Antibody variants against the ribonuclease P protein component

The target was the protein component of ribonuclease P, the enzyme that trims the 5′ leader from precursor tRNA. Its site spanned the face of a beta sheet and the neighbouring loops and helices.

Target sequence: MRLARKFSMTRHAEFSTVRQHGQAKGGPYLVLSTLGDEKLPHHKAGVIVTRKVGNAVTRNRLRRRIHHIQAKHLDSIQGKRYIVTILRWRAPEATFEQLEHDWLKQARRLGILQPAAPPEHNPSSQP

Starting antibody Fv: VH: QVQLVQSGAEVKKPGASVKVSCKAFGYTFTDHIIHWVRQAPGQGLEWVGWISPDIGFTNYAQKFQGRVTMTRDTSISTAYMELSRLRSDDTAVYYCARAWIRSDALGIWGQGTMVTVSS VL: DIQMTQSPSSVSASVGDRVTIACRASESVSKALNWYQQRPGKAPQLLIYAASNLESGVPSRFSGSGSGTDFTLTINSLQPEDFATYYCQQSYYSVTTFGGGTKLEIK

Co-folded model of the target and the binder:
């Protein structure tokens, strides 16, 4: 189960602020836009899926998949920030794994994801 | 008829800003993404970014991040591109173009706006 | 970002010739590759979308092919109005990119 309510953007003003001031990165299926806000208790996430993407069934399925991806990676999301996921028209073509890969890639490019802590014990030396 | 009509030519000094408008006719403005593409004299096409007019969200080429702002006014079916801290190598024709629904193929182009940056 | 490399950068040809223009993507763009024609002093015009589909009103002497990283535009039986600059564009990623262009000149 995701913690959707406390992590959900529900206000028009929140979306408007990210629209005006956020930084964005985009891939084949989606665009992420993010904006830091020190007044937030934690991150807040929103999903935008317009009619350009598909019918109501398709849009609801995609919205649910993005919520699942965000819940699956909740512990890796760092910072007091808004995170808006905007689905591109190509998104219905994606498998869940393709959508997840795209989401994670854009999130890393935006600094949204906390790197895993390195193990304390000695991993093999790398070049 | 479907068309995009852009604002007129601009002459600016280095360090200034320019704001180009693109007014849409003959279709529902909020149904299509608007791209901005520029072309320096004698050079190829360079993508600047796009705006989704229904939601106002944008995506910019990395080269322009921090200097470009794309906006729109849906009440007058008009998209805008503002480029700040102008340099002489920003001298170009700036085009707006409409993407087809369910595609980023650019089927309708504005006439272009020449922006000249000279000291 | 994906680099799009067009070749040749220019070509001289005569009316009636067959001309082929290549476009190479630095990584796969599937079939999301579009072609544009630009005549001097004019805005670009869409010729081909999704690698091989002719835009409405485009003469059948134009054709496109390819998928993944390698694409071609072919003009059969070149006409006087075809002397222009041609651009490819990948539209697979949200950050779209154009090739450097190919100028087609009369011989």

All structures here were predicted, and the outcomes were computed from their interfaces rather than measured. H: and L: mark the antibody's heavy and light chains, and target residues have no prefix. Numbering runs sequentially along each chain and follows no antibody scheme. Each step made one or more replacements in the template, meaning the best design up to that point.

The first step was L:S94->W in CDR-L3, where serine lay against G26 and R88 and shared a backbone hydrogen bond with G27. The variant came out far behind in the prediction. It could not be placed reliably on the target, perhaps because an indole was too large for such a close backbone approach.

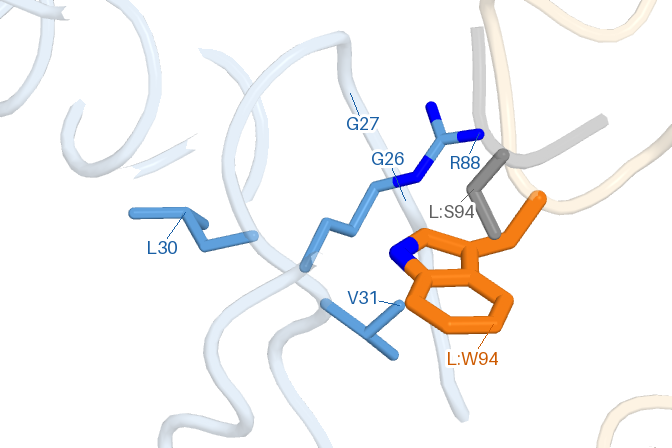
L:S94->W near G26, G27 and R88, with the old side chain gray, the new one orange and target residues blue. Only one of the repeated predictions is pictured each time, with dashes for its possible hydrogen bonds; the text follows the consensus of the predictions, so the two can differ.

Next came H:D54->E in CDR-H2, whose aspartate formed a salt bridge with K52. The prediction put this far ahead, and it became the template. Glutamate kept the bridge and also rested against T50, while H:D31 gained packing and a salt bridge with K52. The extra methylene probably gave the acid a more suitable reach.

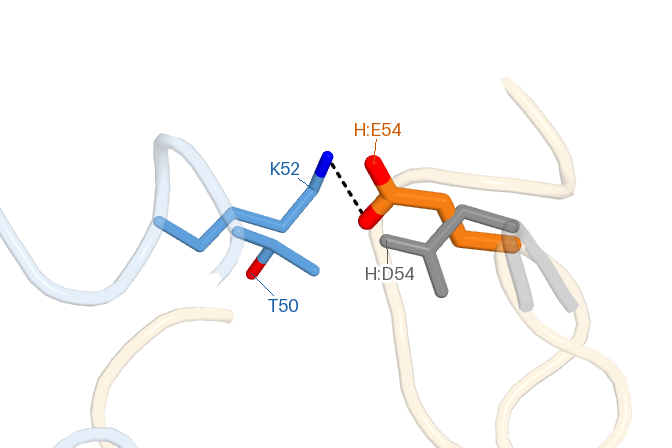
H:D54->E beside T50 and K52.

Step three combined H:F57->V, H:I101->N and H:R102->K. The CDR-H2 phenylalanine sat among V18, R19, S33, I48, V84 and I86. In CDR-H3, the isoleucine grazed K52, while the arginine hydrogen-bonded to the K52 backbone and leaned on W89. This combination fell far behind, with no dependable bound model. Valine plausibly underfilled the largely hydrophobic patch, though its effect was not isolated.

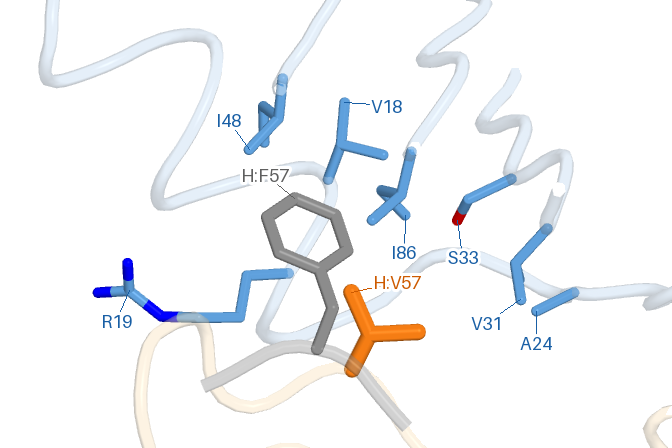
H:F57->V among V18, R19, I48 and I86.

H:F57->Y changed the same phenylalanine, together with H:T58->F at a threonine that brushed A24 and V31. The pair finished far behind. Tyrosine hydrogen-bonded to the F15 backbone but lost packing with V18, and H:F58 made only glancing contacts. Either burying a hydroxyl or adding bulk next door may have been costly.

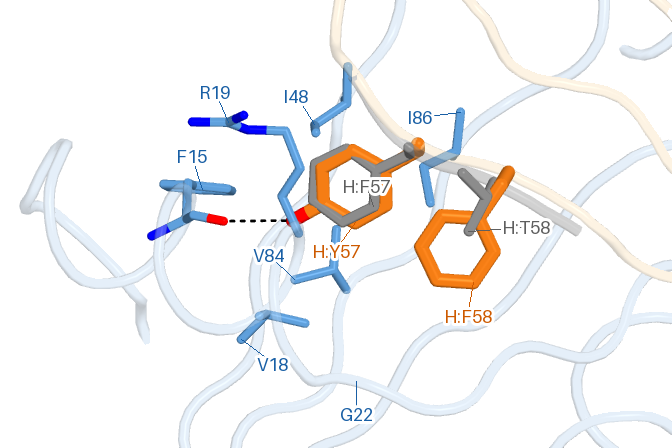
H:F57->Y and H:T58->F near F15, V18, R19 and I48.

Step five paired H:D31->W, at the CDR-H1 acid bridging to K52, with H:S103->I, at a CDR-H3 serine just within reach of W89. It came out far behind. Tryptophan lay against R51 and isoleucine against W89, but the salt bridge from position 31 was gone. Both replacements could have contributed.

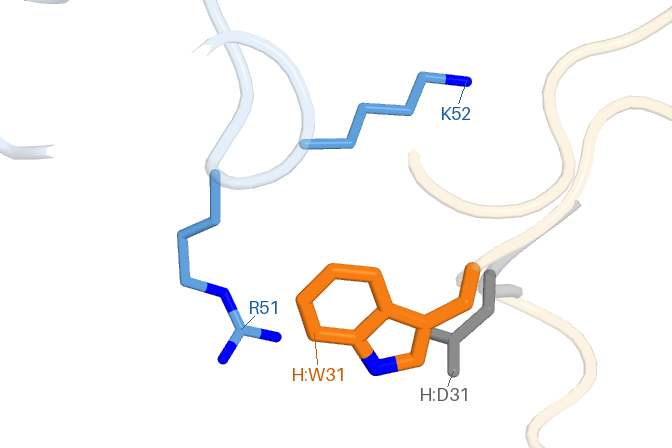
H:D31->W beside R51 and K52.

H:S103->A then changed only the serine next to W89. The prediction placed it far behind the template. Alanine touched W89 just as lightly, so the contacts did not explain the drop.

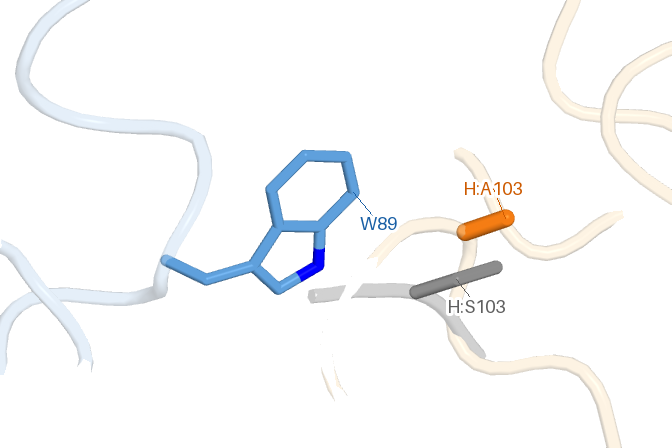
H:S103->A next to W89.

The same serine was replaced in H:S103->L, which came out behind, although leucine packed against W89. Since both smaller and larger nonpolar residues trailed, the serine hydroxyl may have helped shape the loop or keep it hydrated.

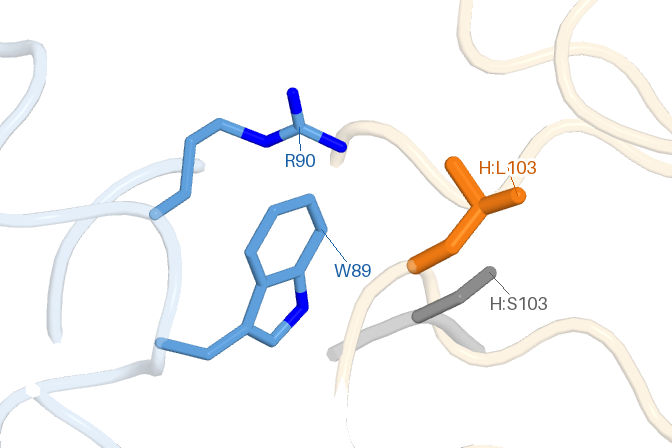
H:S103->L near W89 and R90.

Step eight made H:E54->D, H:G56->V and L:Y93->I. The glutamate engaged T50 and K52, the glycine skimmed R19, and the tyrosine covered G27 and P28. The result was far behind, and no convincing complex emerged. Undoing the earlier gain at position 54 probably hurt, while the share of the other two remained unknown.

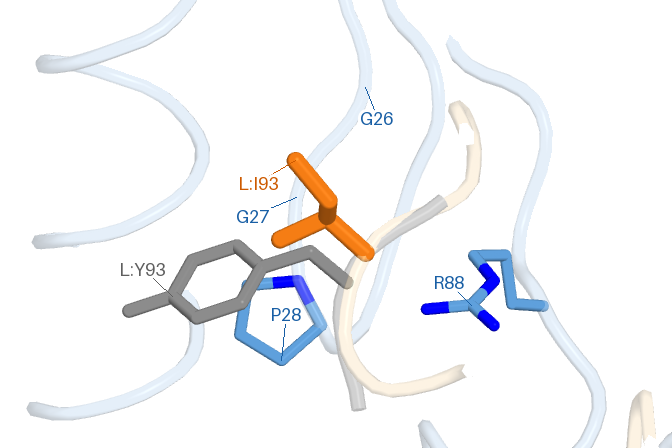
L:Y93->I near G27 and P28.

H:T58->L and H:D104->K followed, at the threonine near A24 and V31 and the CDR-H3 aspartate paired with R88. These landed far behind in the prediction, leaving the binding position uncertain. Lysine facing arginine suggested charge repulsion, though the leucine could also have mattered.

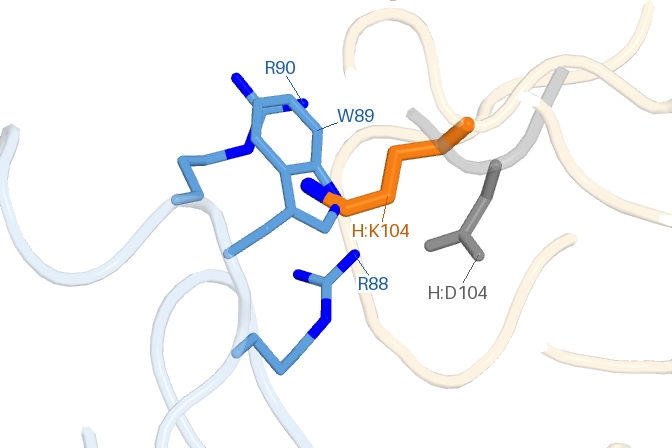
H:D104->K near R88, W89 and R90, with the variant laid onto the template's pose.

In step ten, H:E54->S replaced the glutamate touching T50 and K52. It came out far behind. Serine held no lasting contact with the target, supporting the idea that this position needed both reach and negative charge.

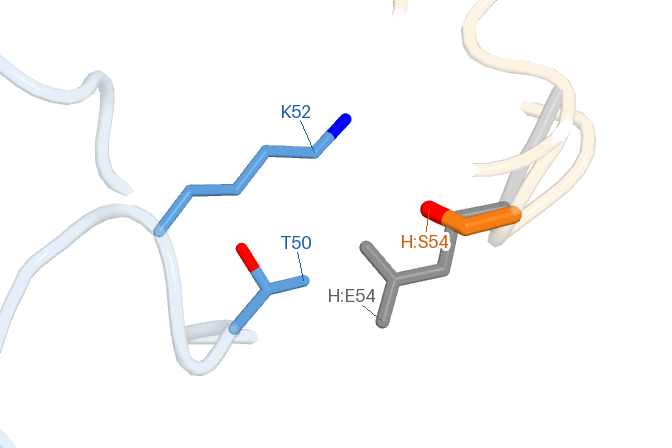
H:E54->S beside T50 and K52.

Step eleven joined H:W100->Q, at a CDR-H3 residue without consistent target contact, to L:Y92->W. That tyrosine lay on P28 and R90 and hydrogen-bonded through its backbone to R88. The pair came out ahead, and both entered the template. L:W92 kept those contacts and added packing with Y29 and a hydrogen bond from its backbone to R90. Nearby, the L:S91 backbone also bonded to R90, and H:D104 settled against W89. The broader ring was a plausible cause, but H:Q100, still free of the target, might have acted indirectly.

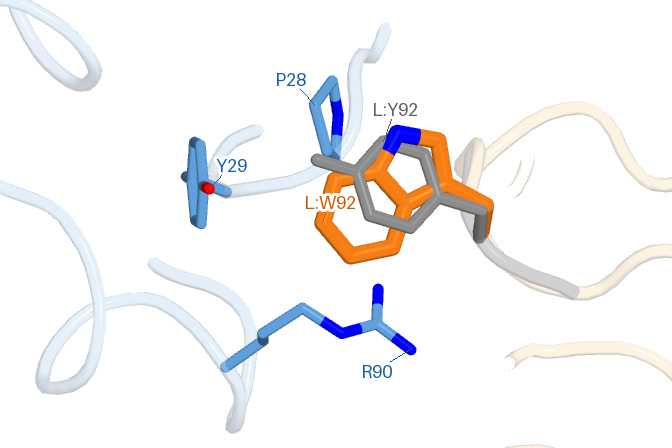
L:Y92->W beside P28, Y29 and R90.

Then came H:T30->S and L:S94->L, at a threonine grazing K52 and the serine against G26, G27 and R88. The prediction left this variant behind. Leucine retained only the R88 contact, H:S30 made no stable contact, and the links from L:S91 to R90 and L:W92 to Y29 disappeared. Extra bulk may have shifted CDR-L3, outweighing new packing between H:N59 and A24.

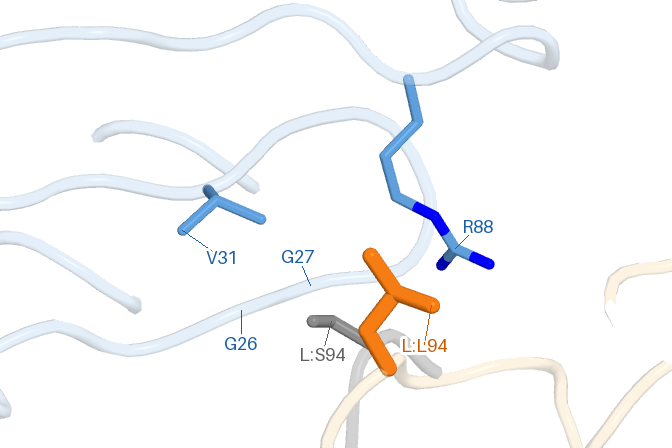
L:S94->L near G26, G27 and R88.

Step thirteen combined H:R102->G, L:S91->T and L:W92->Y. The arginine rested on W89, the serine backbone bonded to R90, and the tryptophan contacted P28, Y29, R88 and R90. Together they dropped far behind. Glycine scarcely reached W89, and H:D104 lost its packing there. The threonine backbone bonded to R88 instead, while tyrosine traded packing on Y29 for a hydrogen bond. Thinner coverage of W89 and Y29 was one possible explanation.

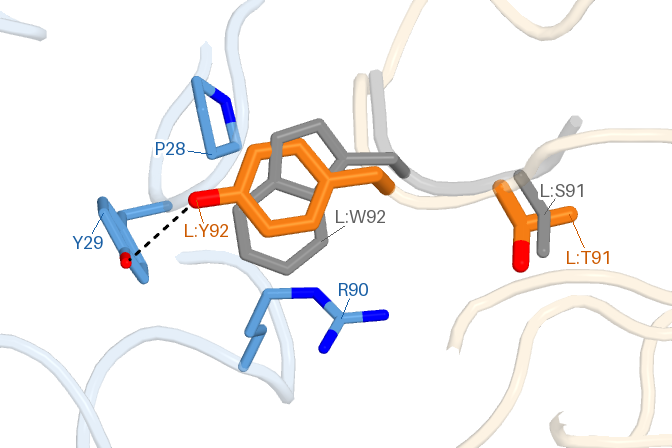
L:W92->Y and L:S91->T near P28, Y29 and R90.

H:N59->Y replaced a CDR-H2 asparagine in light contact with A24, K25, G26 and V31. It came out behind. Tyrosine packed along A24 to G26 and hydrogen-bonded to the G26 backbone. L:S94 gained a bond to the G27 backbone but lost its packing with R88, as L:W92 did with Y29. The ring seemed to gain its contacts at the light chain's expense.

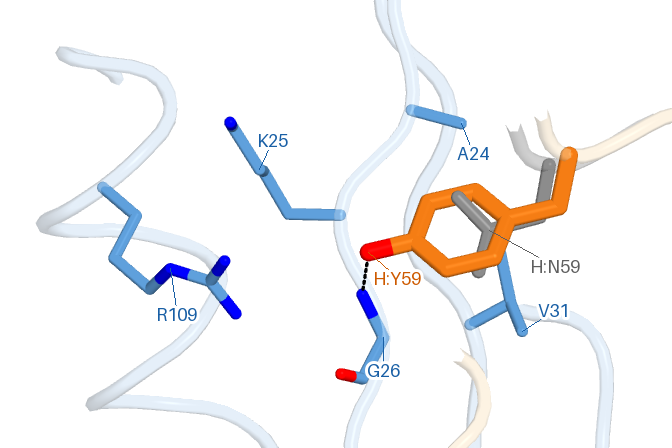
H:N59->Y beside A24, K25 and G26.

Step fifteen made H:R102->K, L:V95->E and L:T96->S. The arginine lay against W89, while neither CDR-L3 residue consistently touched the target. This set moved ahead in the prediction and became the template. Lysine stayed on W89, and L:S96 remained out of contact. L:E95 packed against K25, hydrogen-bonded to the G26 backbone and formed a salt bridge with R109, which also paired with L:D1. Those charge pairs probably outweighed some lost contacts at Y29, W89 and R90, although no replacement was tested alone.

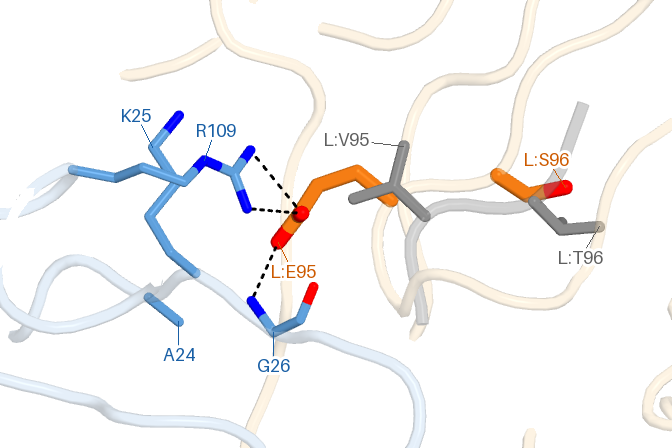
L:V95->E and L:T96->S near K25, G26 and R109.

L:W92->I and L:E95->Q changed the tryptophan on P28 and R90 and the glutamate at K25, G26 and R109. The variant ended up far behind. Isoleucine lost R90, glutamine lost the G26 bond and offered R109 only a hydrogen bond, and the L:D1 salt bridge vanished. Losing the ring, the charge or both could account for this.

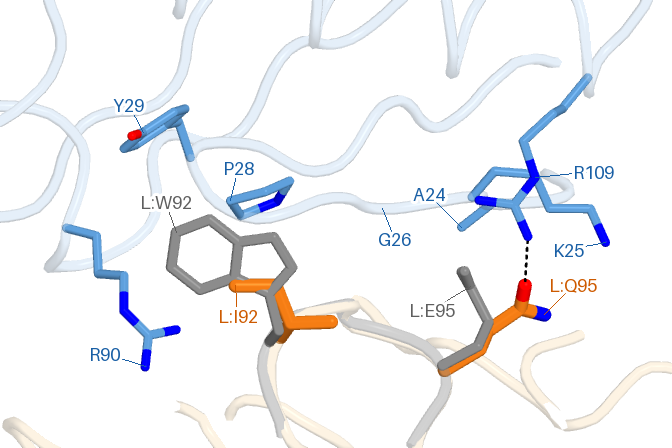
L:W92->I and L:E95->Q near K25, P28, R90 and R109.

Step seventeen combined H:E54->R, L:S91->G and L:S94->E. The glutamate engaged T50 and K52, L:S91 now brushed R88, and L:S94 lay on G26 with a hydrogen bond between their backbones. The prediction put it far behind. Arginine kept T50 but lost the K52 bridge, and glycine made only faint contacts. L:E94 held on to G26 and added V31 packing and an R88 salt bridge. A positive charge near K52 was a likely liability and could have masked any benefit from L:E94.

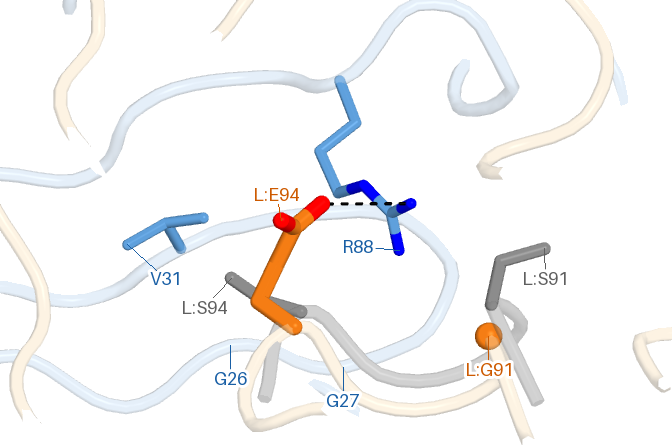
L:S94->E and L:S91->G near G26, V31 and R88.

The best design overall was the template from step fifteen, far ahead of the start and with a confidently predicted interface. It carried H:D54->E, H:W100->Q, H:R102->K, L:Y92->W, L:V95->E and L:T96->S.

Final sequence: VH: QVQLVQSGAEVKKPGASVKVSCKAFGYTFTDHIIHWVRQAPGQGLEWVGWISPEIGFTNYAQKFQGRVTMTRDTSISTAYMELSRLRSDDTAVYYCARAQIKSDALGIWGQGTMVTVSS VL: DIQMTQSPSSVSASVGDRVTIACRASESVSKALNWYQQRPGKAPQLLIYAASNLESGVPSRFSGSGSGTDFTLTINSLQPEDFATYYCQQSWYSESTFGGGTKLEIK

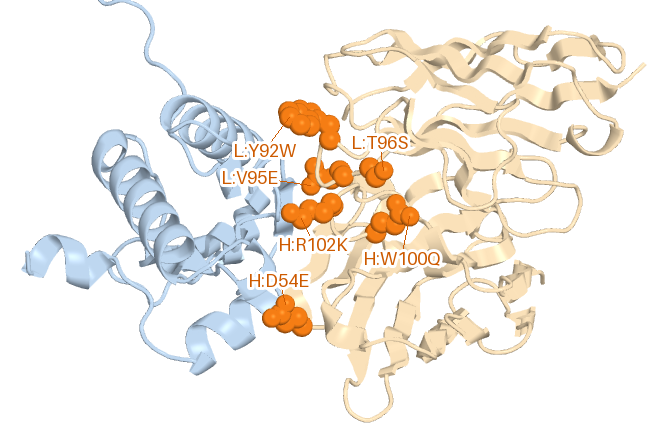
The final complex, with the target pale blue, the antibody pale orange and side chains that differ from the start as orange spheres.

Against this target, the predictions favored a hydrophobic core surrounded by acids. H:F57, H:I55 and H:W50 covered the nonpolar patch around V31, I48 and I86. Around them, H:E54 and H:D31 met K52, H:D104 met R88, L:E95 and L:D1 met R109, and L:E27 met K105. The clearest single gain in predicted binding was glutamate at heavy position 54, where aspartate and serine both fell far short.

The predictions also favored aromatic residues at light positions 92 and 93 over P28, and serine at light position 94 and heavy position 103. They argued against bulk at light position 94 or heavy position 59, and showed that added contacts alone did not ensure a better design. With less certainty, because the replacements came in groups, they also disfavored changing H:F57 or swapping the acids facing K52 and R88 for positive side chains.